# Side-chain substitutions in a minibinder against the DsbD N-terminal domain

The target is a protein from Acidobacteriota annotated as containing the N-terminal domain of the thiol:disulfide interchange protein DsbD.

Target sequence: MNAMRLGLCALILAGFAAAQDFPPGSRAPSIEYFPPEITTVYRGHAKPVQLQFRIASGFHINSNRPKQEYLKKTELKLDAPTDIAILKVTYPAGEDRSFPFSPDEKLSVYTGDFAVAVSVRPLKTVLPTKYAVHGTLKYQACDNAACYPPKQMPVSFEIKVVKDPNANKRRNPAQSPHAHR

Starting binder, a helical minibinder of 93 residues: MSREREERLRRELEELVRELEEQERELEELRDFLEEQGQGEYFRDLRRILRDIAERLRRGEDIEADLEEMLREARAIKGQMRILIDEVRRAMR

In silico complex, binder last:
């Protein structure tokens, strides 16, 4: 009779032991990446592409310019084809906040949704077709209790390169092909 | 006046540094796994900060405000080292 009840308690303890290994303050955080729609870009021209991210509720990440030496910044590392120039990566301003693990300090952070803008310019000689740009987002997430080890997540986006219909007009403004029509 | 508070802060910091040095030794034994998971540079950065705190504490030249800053730093990296140990061990299984 009593032996069967002991078996039930063991099953409950095994389940709770697994759940207790990772209190909410020690769980690995998650960031979601939302790839942009394919962006059409004239070759030889710069265009911004917005990379959008969502930080899981209860977490924050350091901005691109953290104030403390022991915090690792958010940083986008891109690996683009040689024919696609990456001109600028623009991060949003961080929000200054205080947290219980460091109440006397202001941390520069991102929470919730944020976007990183990437200015791309296909070379004027590139074949007009689709190109993929790959990279990683490096980040360090924290909750109210502690900061987690830095992580990397893969990102990518596509651009569709097309010819600039006005390229010849810029080189030869005095000549108009339409004059012969 | 401030001398008594400084002595208390130094004692707290010494205790915290000893705890951090135990965590550092544990992470050193996990070095190969840290490198496999791409966390070797992060461990070296935390160790550098710990070594700086320990050296400053050994010199005994810091005043109360410096000691308070060092305590905040030490507590922050203690949390980071603990999570790193737990994550590396979890990944080994």
């Amino acid at each position: 009779m009593n032996a069967m009840r002991l078996g039930l308690c063991a099953l409950i303890l095994a389940g709770f032991a697994a759940a207790q290994d990772f209190p909410p303050g020690s769980r690995a955080p998650s960031i979601e990446y939302f790839p942009p729609e394919i962006t059409t870009v004239y070759r030889g021209h710069a265009k911004p592409v917005q990379l959008q991210f969502r930080i899981a509720s209860g977490f924050h990440i350091n901005s691109n310019r953290p104030k403390q030496e022991y915090l690792k910044k958010t940083e986008l590392k891109l690996d683009a084809p040689t024919d696609i120039a990456i001109l600028k990566v623009t991060y949003p301003a961080g929000e200054d906040r205080s947290f219980p693990f460091s109440p006397d300090e202001k941390l520069s952070v991102y929470t919730g949704d944020f976007a990183v803008a990437v200015s791309v310019r296909p070379l004027k000689t590139v074949l007009p077709t689709k190109y993929a740009v790959h990279g990683t987002l490096k980040y360090q997430a924290c909750d109210n209790a502690a900061c987690y080890p830095p992580k990397q997540m893969p990102v990518s986006f596509e651009i569709k390169v097309v010819k600039d219909p006005n390229a010849n007009k810029r080189r030869n403004p005095a000549q108009s092909p339409h004059a012969h029509r | 006046m401030s001398r008594e508070r400084e002595e208390r802060l130094r004692r707290e910091l010494e205790e915290l540094v000893r705890e951090l040095e135990e965590q550092e030794r544990e992470l050193e034994e996990l070095r190969d796994f840290l490198e496999e998971q791409g966390q070797g540079e992060y461990f070296r950065d935390l160790r550098r900060i710990l070594r700086d705190i320990a050296e400053r504490l050994r010199r005994g030249e810091d005043i109360e405000a410096d000691l308070e800053e060092m305590l905040r730093e030490a507590r922050a990296i203690k949390g980071q080292m603990r999570i790193l140990i737990d994550e590396v061990r979890r990944a080994m299984r």

The site consists mostly of target loops, notably E69 to K72, F101 to E105 and A146 to P150, with Q140 and K151 contributed by strands. The binder faced it with helices 2 and 3. All structures and changes in binding described here were predicted by computation, and none was confirmed by measurement.

Each variant was built on the working design, meaning the best design up to that point, and compared with it.

## A76V/I83V

Both positions lie in binder helix 3, where A76 rested on target Y70 and I83 on target A146, Y148 and P149. All told, the A76V/I83V variant was predicted to bind more strongly, and it became the working design.

V76 kept target Y70 and also reached F101. V83 retained only target Y148, and binder E87 lost its salt bridge to target K151. Valine may have filled space between the aromatic rings that alanine left empty, but neither substitution can be credited alone.

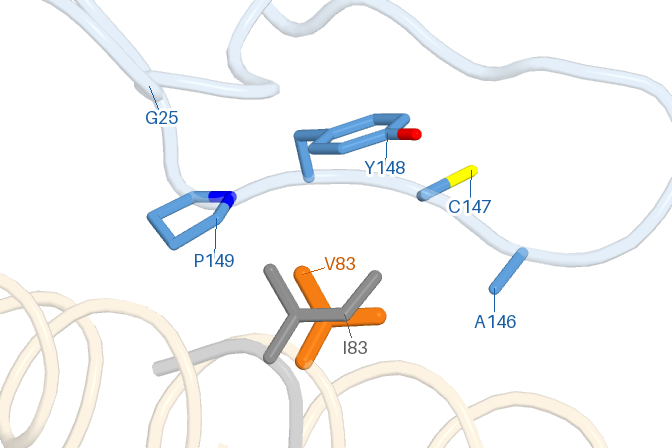
I83V near target A146, Y148 and P149, with the old side chain gray, the new one orange and target residues blue. These views use one predicted model apiece and draw its polar contacts as dashes; the text follows the consensus of the predictions, so the two can differ.

## R48Y

Binder R48, in helix 2, formed a salt bridge with target E69. With R48Y, the binder was a far weaker predicted hit than the working design.

No reliable pose emerged. Tyrosine carries no positive charge, so losing the ion pair was a plausible cause.

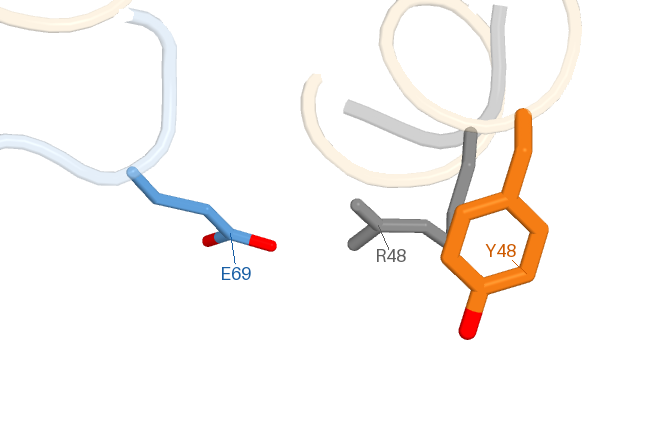
R48Y laid onto the earlier design's pose, beside target E69.

## R48D

Here the same arginine, the partner of target E69, became aspartate. Modelled with the target, the R48D variant appeared to be a far weaker binder.

Again the binder could not be placed with confidence. Aspartate might repel target E69, but neutral tyrosine also fared badly, so the simpler inference was that the arginine itself mattered.

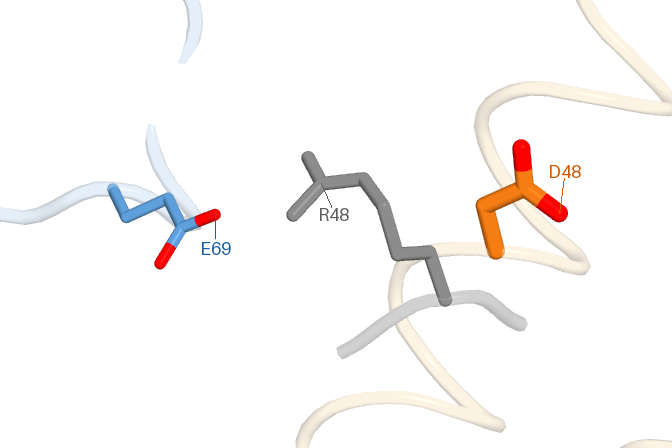
R48D superimposed on the earlier design's pose, with target E69.

## R72F/Q80R

In helix 3, binder R72 only grazed target S102, D104 and E105, while binder Q80 hydrogen-bonded to the backbone of target Y70 and lay against C147. Overall, the R72F/Q80R variant was predicted to bind much more weakly.

The model gave no dependable complex. Arginine may have been too long for the glutamine's niche, or phenylalanine unsuited to an acidic loop. The two effects could not be separated.

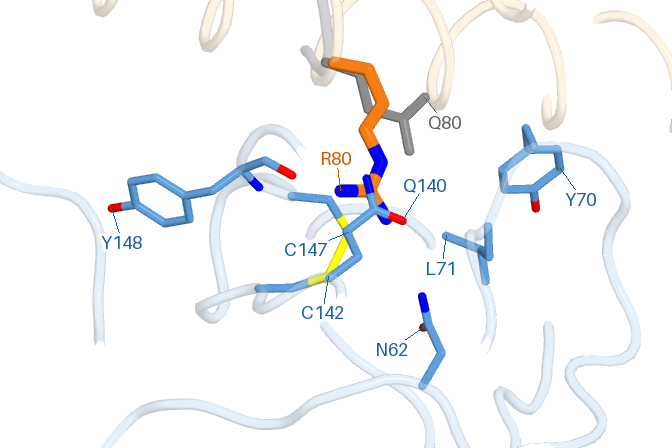
Q80R laid onto the earlier design's pose, among target Y70, Q140 and C147.

## L71V

Binder L71, in helix 3, had no persistent contact with the target. The binder carrying L71V was a stronger predicted hit and became the working design.

V71 made no persistent contact either, so the interface did not explain the gain. An indirect effect on how the binder's helices packed was possible.

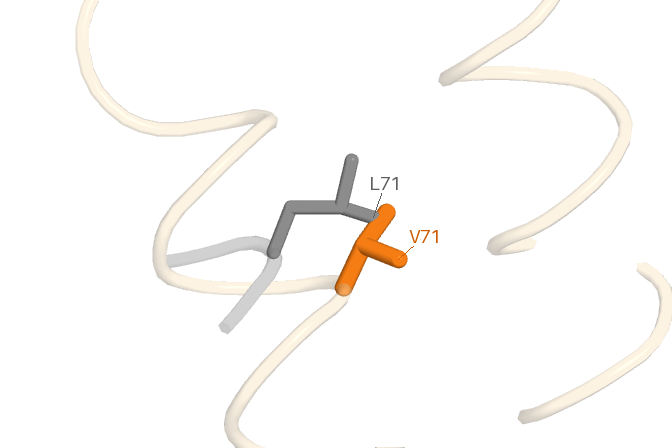
L71V, with no target residue close enough to be drawn.

## V83R

Binder V83 sat against target Y148. In the modelled complex, the V83R variant seemed a much weaker binder.

It had no trustworthy pose. Both isoleucine and valine had been accommodated here, suggesting that this surface suited a compact nonpolar side chain better than a long, charged one.

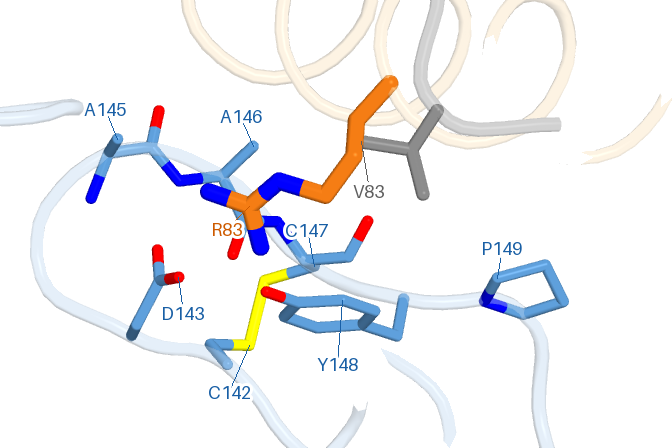
V83R placed on the earlier design's pose, near target A146, Y148 and P149.

## Q39Y/E87A

Binder Q39, in helix 2, brushed target P149 and P150 in this working design, and binder E87, in helix 3, leaned on P149. Taken together, Q39Y/E87A was predicted to weaken binding greatly.

Y39 packed against target P149, A87 made no lasting contact, and binder R48 lost its salt bridge to target E69. Changes at one end of the interface may thus have disturbed the other, although which substitution was responsible remained unclear.

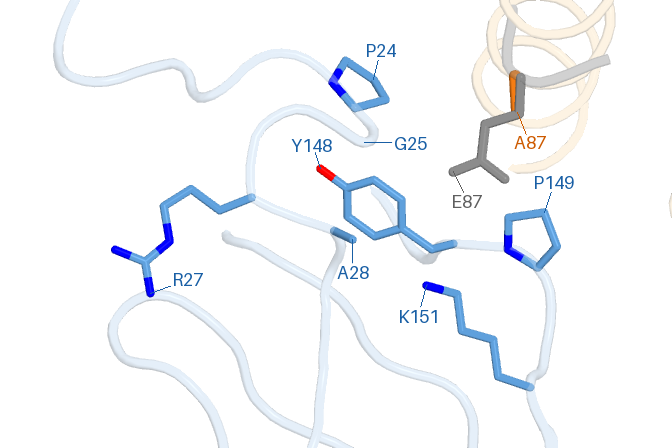
E87A near target Y148, P149 and K151.

## I77E

Binder I77, in helix 3, lay against the ring of target Y70. With I77E, the binder was a much weaker hit in the prediction.

No convincing pose was found. Glutamate probably fared badly because it replaced a hydrophobic contact with a charge, and burying a charge means stripping away its water.

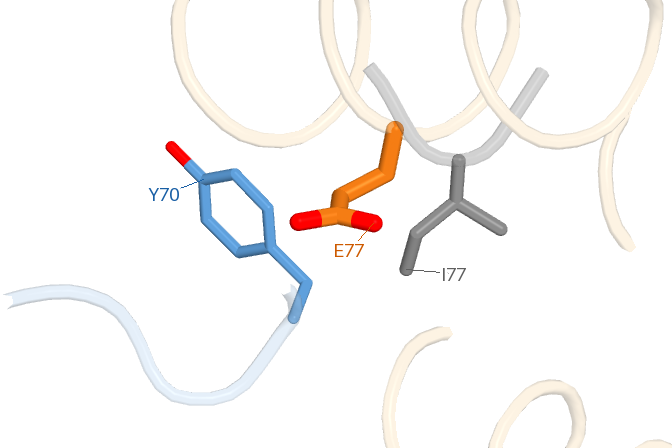
I77E overlaid on the earlier design's pose, beside target Y70.

## E73K

Binder E73, in helix 3, touched target Y70 and sat close to the like charge of target E69. Modelled in complex, the E73K variant appeared to be a stronger binder, and it became the working design.

K73 kept the contact with target Y70, packed against E69 and formed a salt bridge with it. The likely reason for the gain was that repulsion became attraction, while lysine's methylene chain could still lie along the ring.

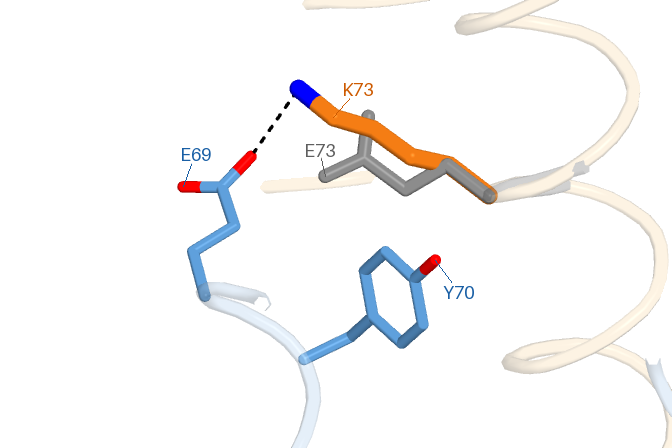
E73K beside target E69 and Y70.

## L84I

Binder L84, in helix 3, rested on target P149. All told, the L84I variant was predicted to bind more weakly.

I84 scarcely reached the proline. Binder Q39 now packed on target P149 but lost its hydrogen bond to the backbone of P150. Isoleucine branches closer to the backbone than leucine, so shape probably mattered even at equal size.

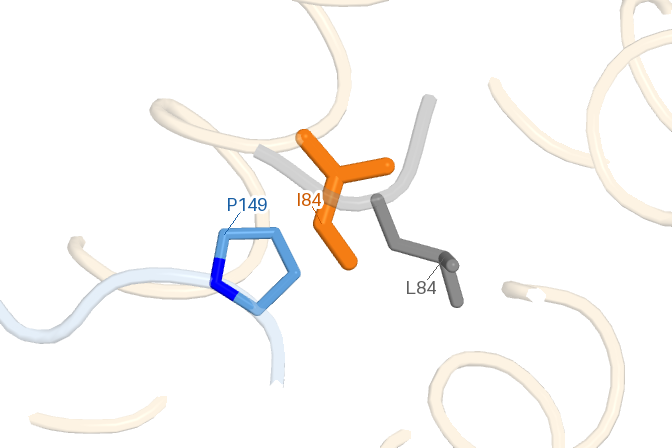
L84I next to target P149.

## Q39V

In the working design, binder Q39 hydrogen-bonded to the backbone of target P150. The binder with Q39V was a far weaker predicted hit.

The pose shifted. V39 met target F22 and binder Y42 met target K72, while binder K73 and V76 lost their packing against target E69 and F101, respectively. Valine cannot make a side-chain hydrogen bond, so glutamine may have helped hold the binder in register. The earlier variant containing Q39Y was consistent with this reading.

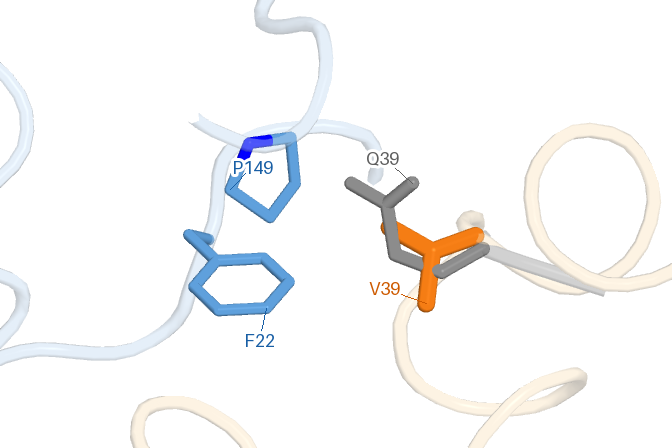
Q39V with the old binder laid onto the new pose, near target F22 and P149.

## E87M

Binder E87 lay on target P149 and, in this working design, formed a salt bridge with target K151. Modelled with the target, the E87M variant seemed about equal as a binder, and it was not carried forward.

M87 preserved the proline contact without the salt bridge. The charge therefore looked dispensable, at least when a long side chain still covered target P149.

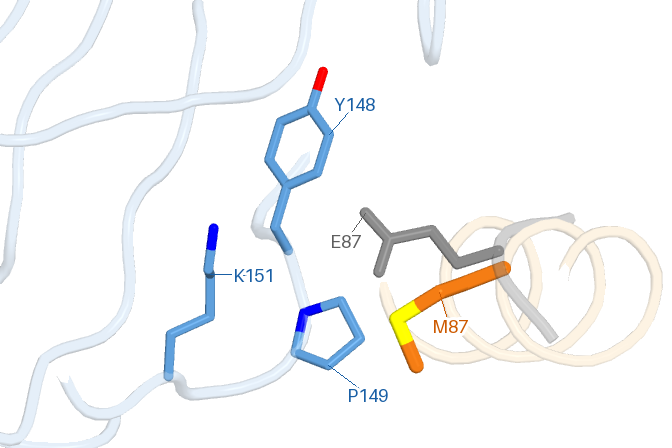
E87M near target Y148, P149 and K151.

## V76A/E87D

Binder V76 touched target Y70 and F101, while binder E87 engaged target P149 and K151. On balance, the V76A/E87D variant was predicted to bind more weakly.

A76 lost target F101, and D87 only skimmed target R27 and P149, with no salt bridge to K151. Binder Q80 gained a hydrogen bond to target Q140, and binder V83 reached P149, evidently without compensating. Both substitutions shortened a side chain, and either or both could have caused the decline.

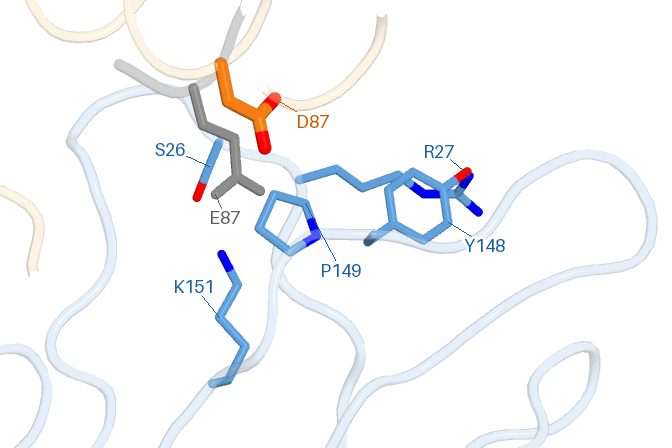
E87D near target R27, P149 and K151.

## R90F

Binder R90, late in helix 3, made only glancing contact with target G25 and S26. With R90F, the binder was a comparable predicted hit, and the working design stayed unchanged.

F90 settled against target P23 and G25. This peripheral packing apparently added little, perhaps because the loop there was flexible.

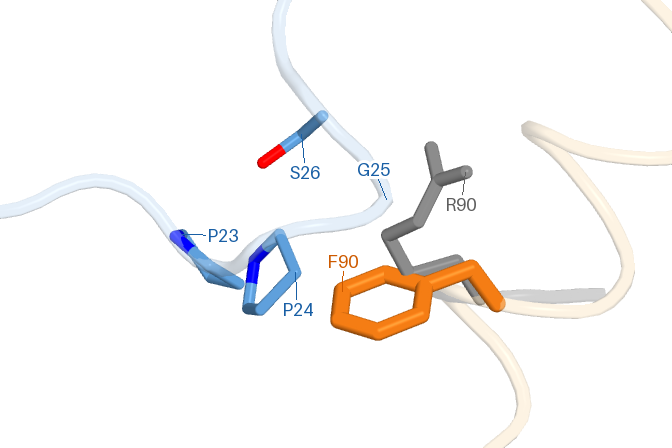
R90F beside target P23, G25 and S26.

## Y42F

Binder Y42, in helix 2, hydrogen-bonded to target Q140 and packed against P149 and P150. In the modelled complex, the Y42F variant seemed no different as a binder, and it was not kept.

F42 held both prolines and also touched target K72, while binder Q80 picked up a hydrogen bond to target Q140. The hydroxyl appeared expendable, possibly because the ring did most of the work or because the glutamine stood in for it.

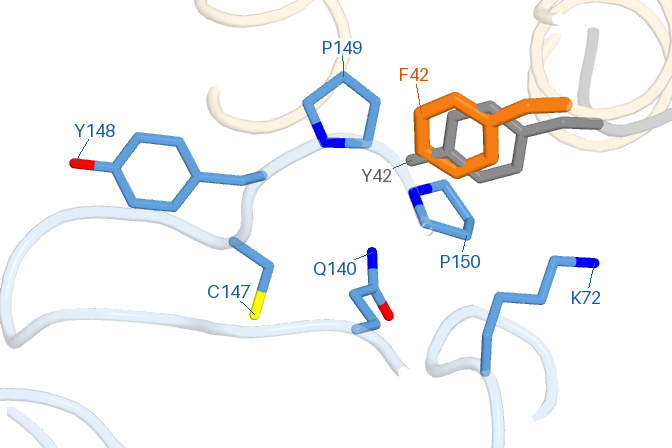
Y42F among target K72, Q140, P149 and P150.

## The final design

The best design overall carried L71V/E73K/A76V/I83V. It had a confidently modelled interface and was predicted to bind far more strongly than the starting binder.

Final sequence: MSREREERLRRELEELVRELEEQERELEELRDFLEEQGQGEYFRDLRRILRDIAERLRRGEDIEADLEEMVRKARVIKGQMRVLIDEVRRAMR

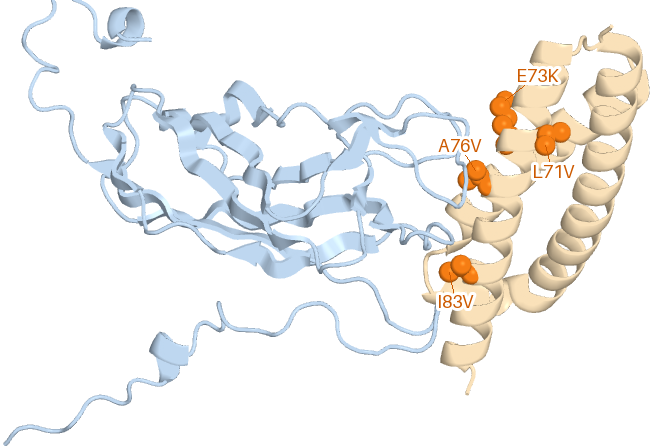
The final complex, with the target pale blue, the binder pale orange and side chains that differ from the start shown as orange spheres.

## What this target wants from a binder

Around target Y70, the predictions favored nonpolar packing from binder I49, V76 and I77, with V76 also reaching target F101. Next to target E69, they favored positive side chains, namely binder R48 and K73. Binder D45 paired with target K72, although that position was never varied.

Along target Y148 to P150, the models favored a compact hydrophobe at binder position 83, leucine at 84 and an aromatic ring at 42. Glutamines at binder positions 39 and 80 hydrogen-bonded to the target backbone, with the evidence for 39 the more direct. Binder position 87 accepted glutamate or methionine, and 90 accepted arginine or phenylalanine. Valine was preferred to leucine at binder position 71, for reasons the contacts did not reveal.

The predictions argued against acidic residues near target E69 and Y70, arginine at binder position 83, isoleucine at 84, and giving up binder R48 or Q39.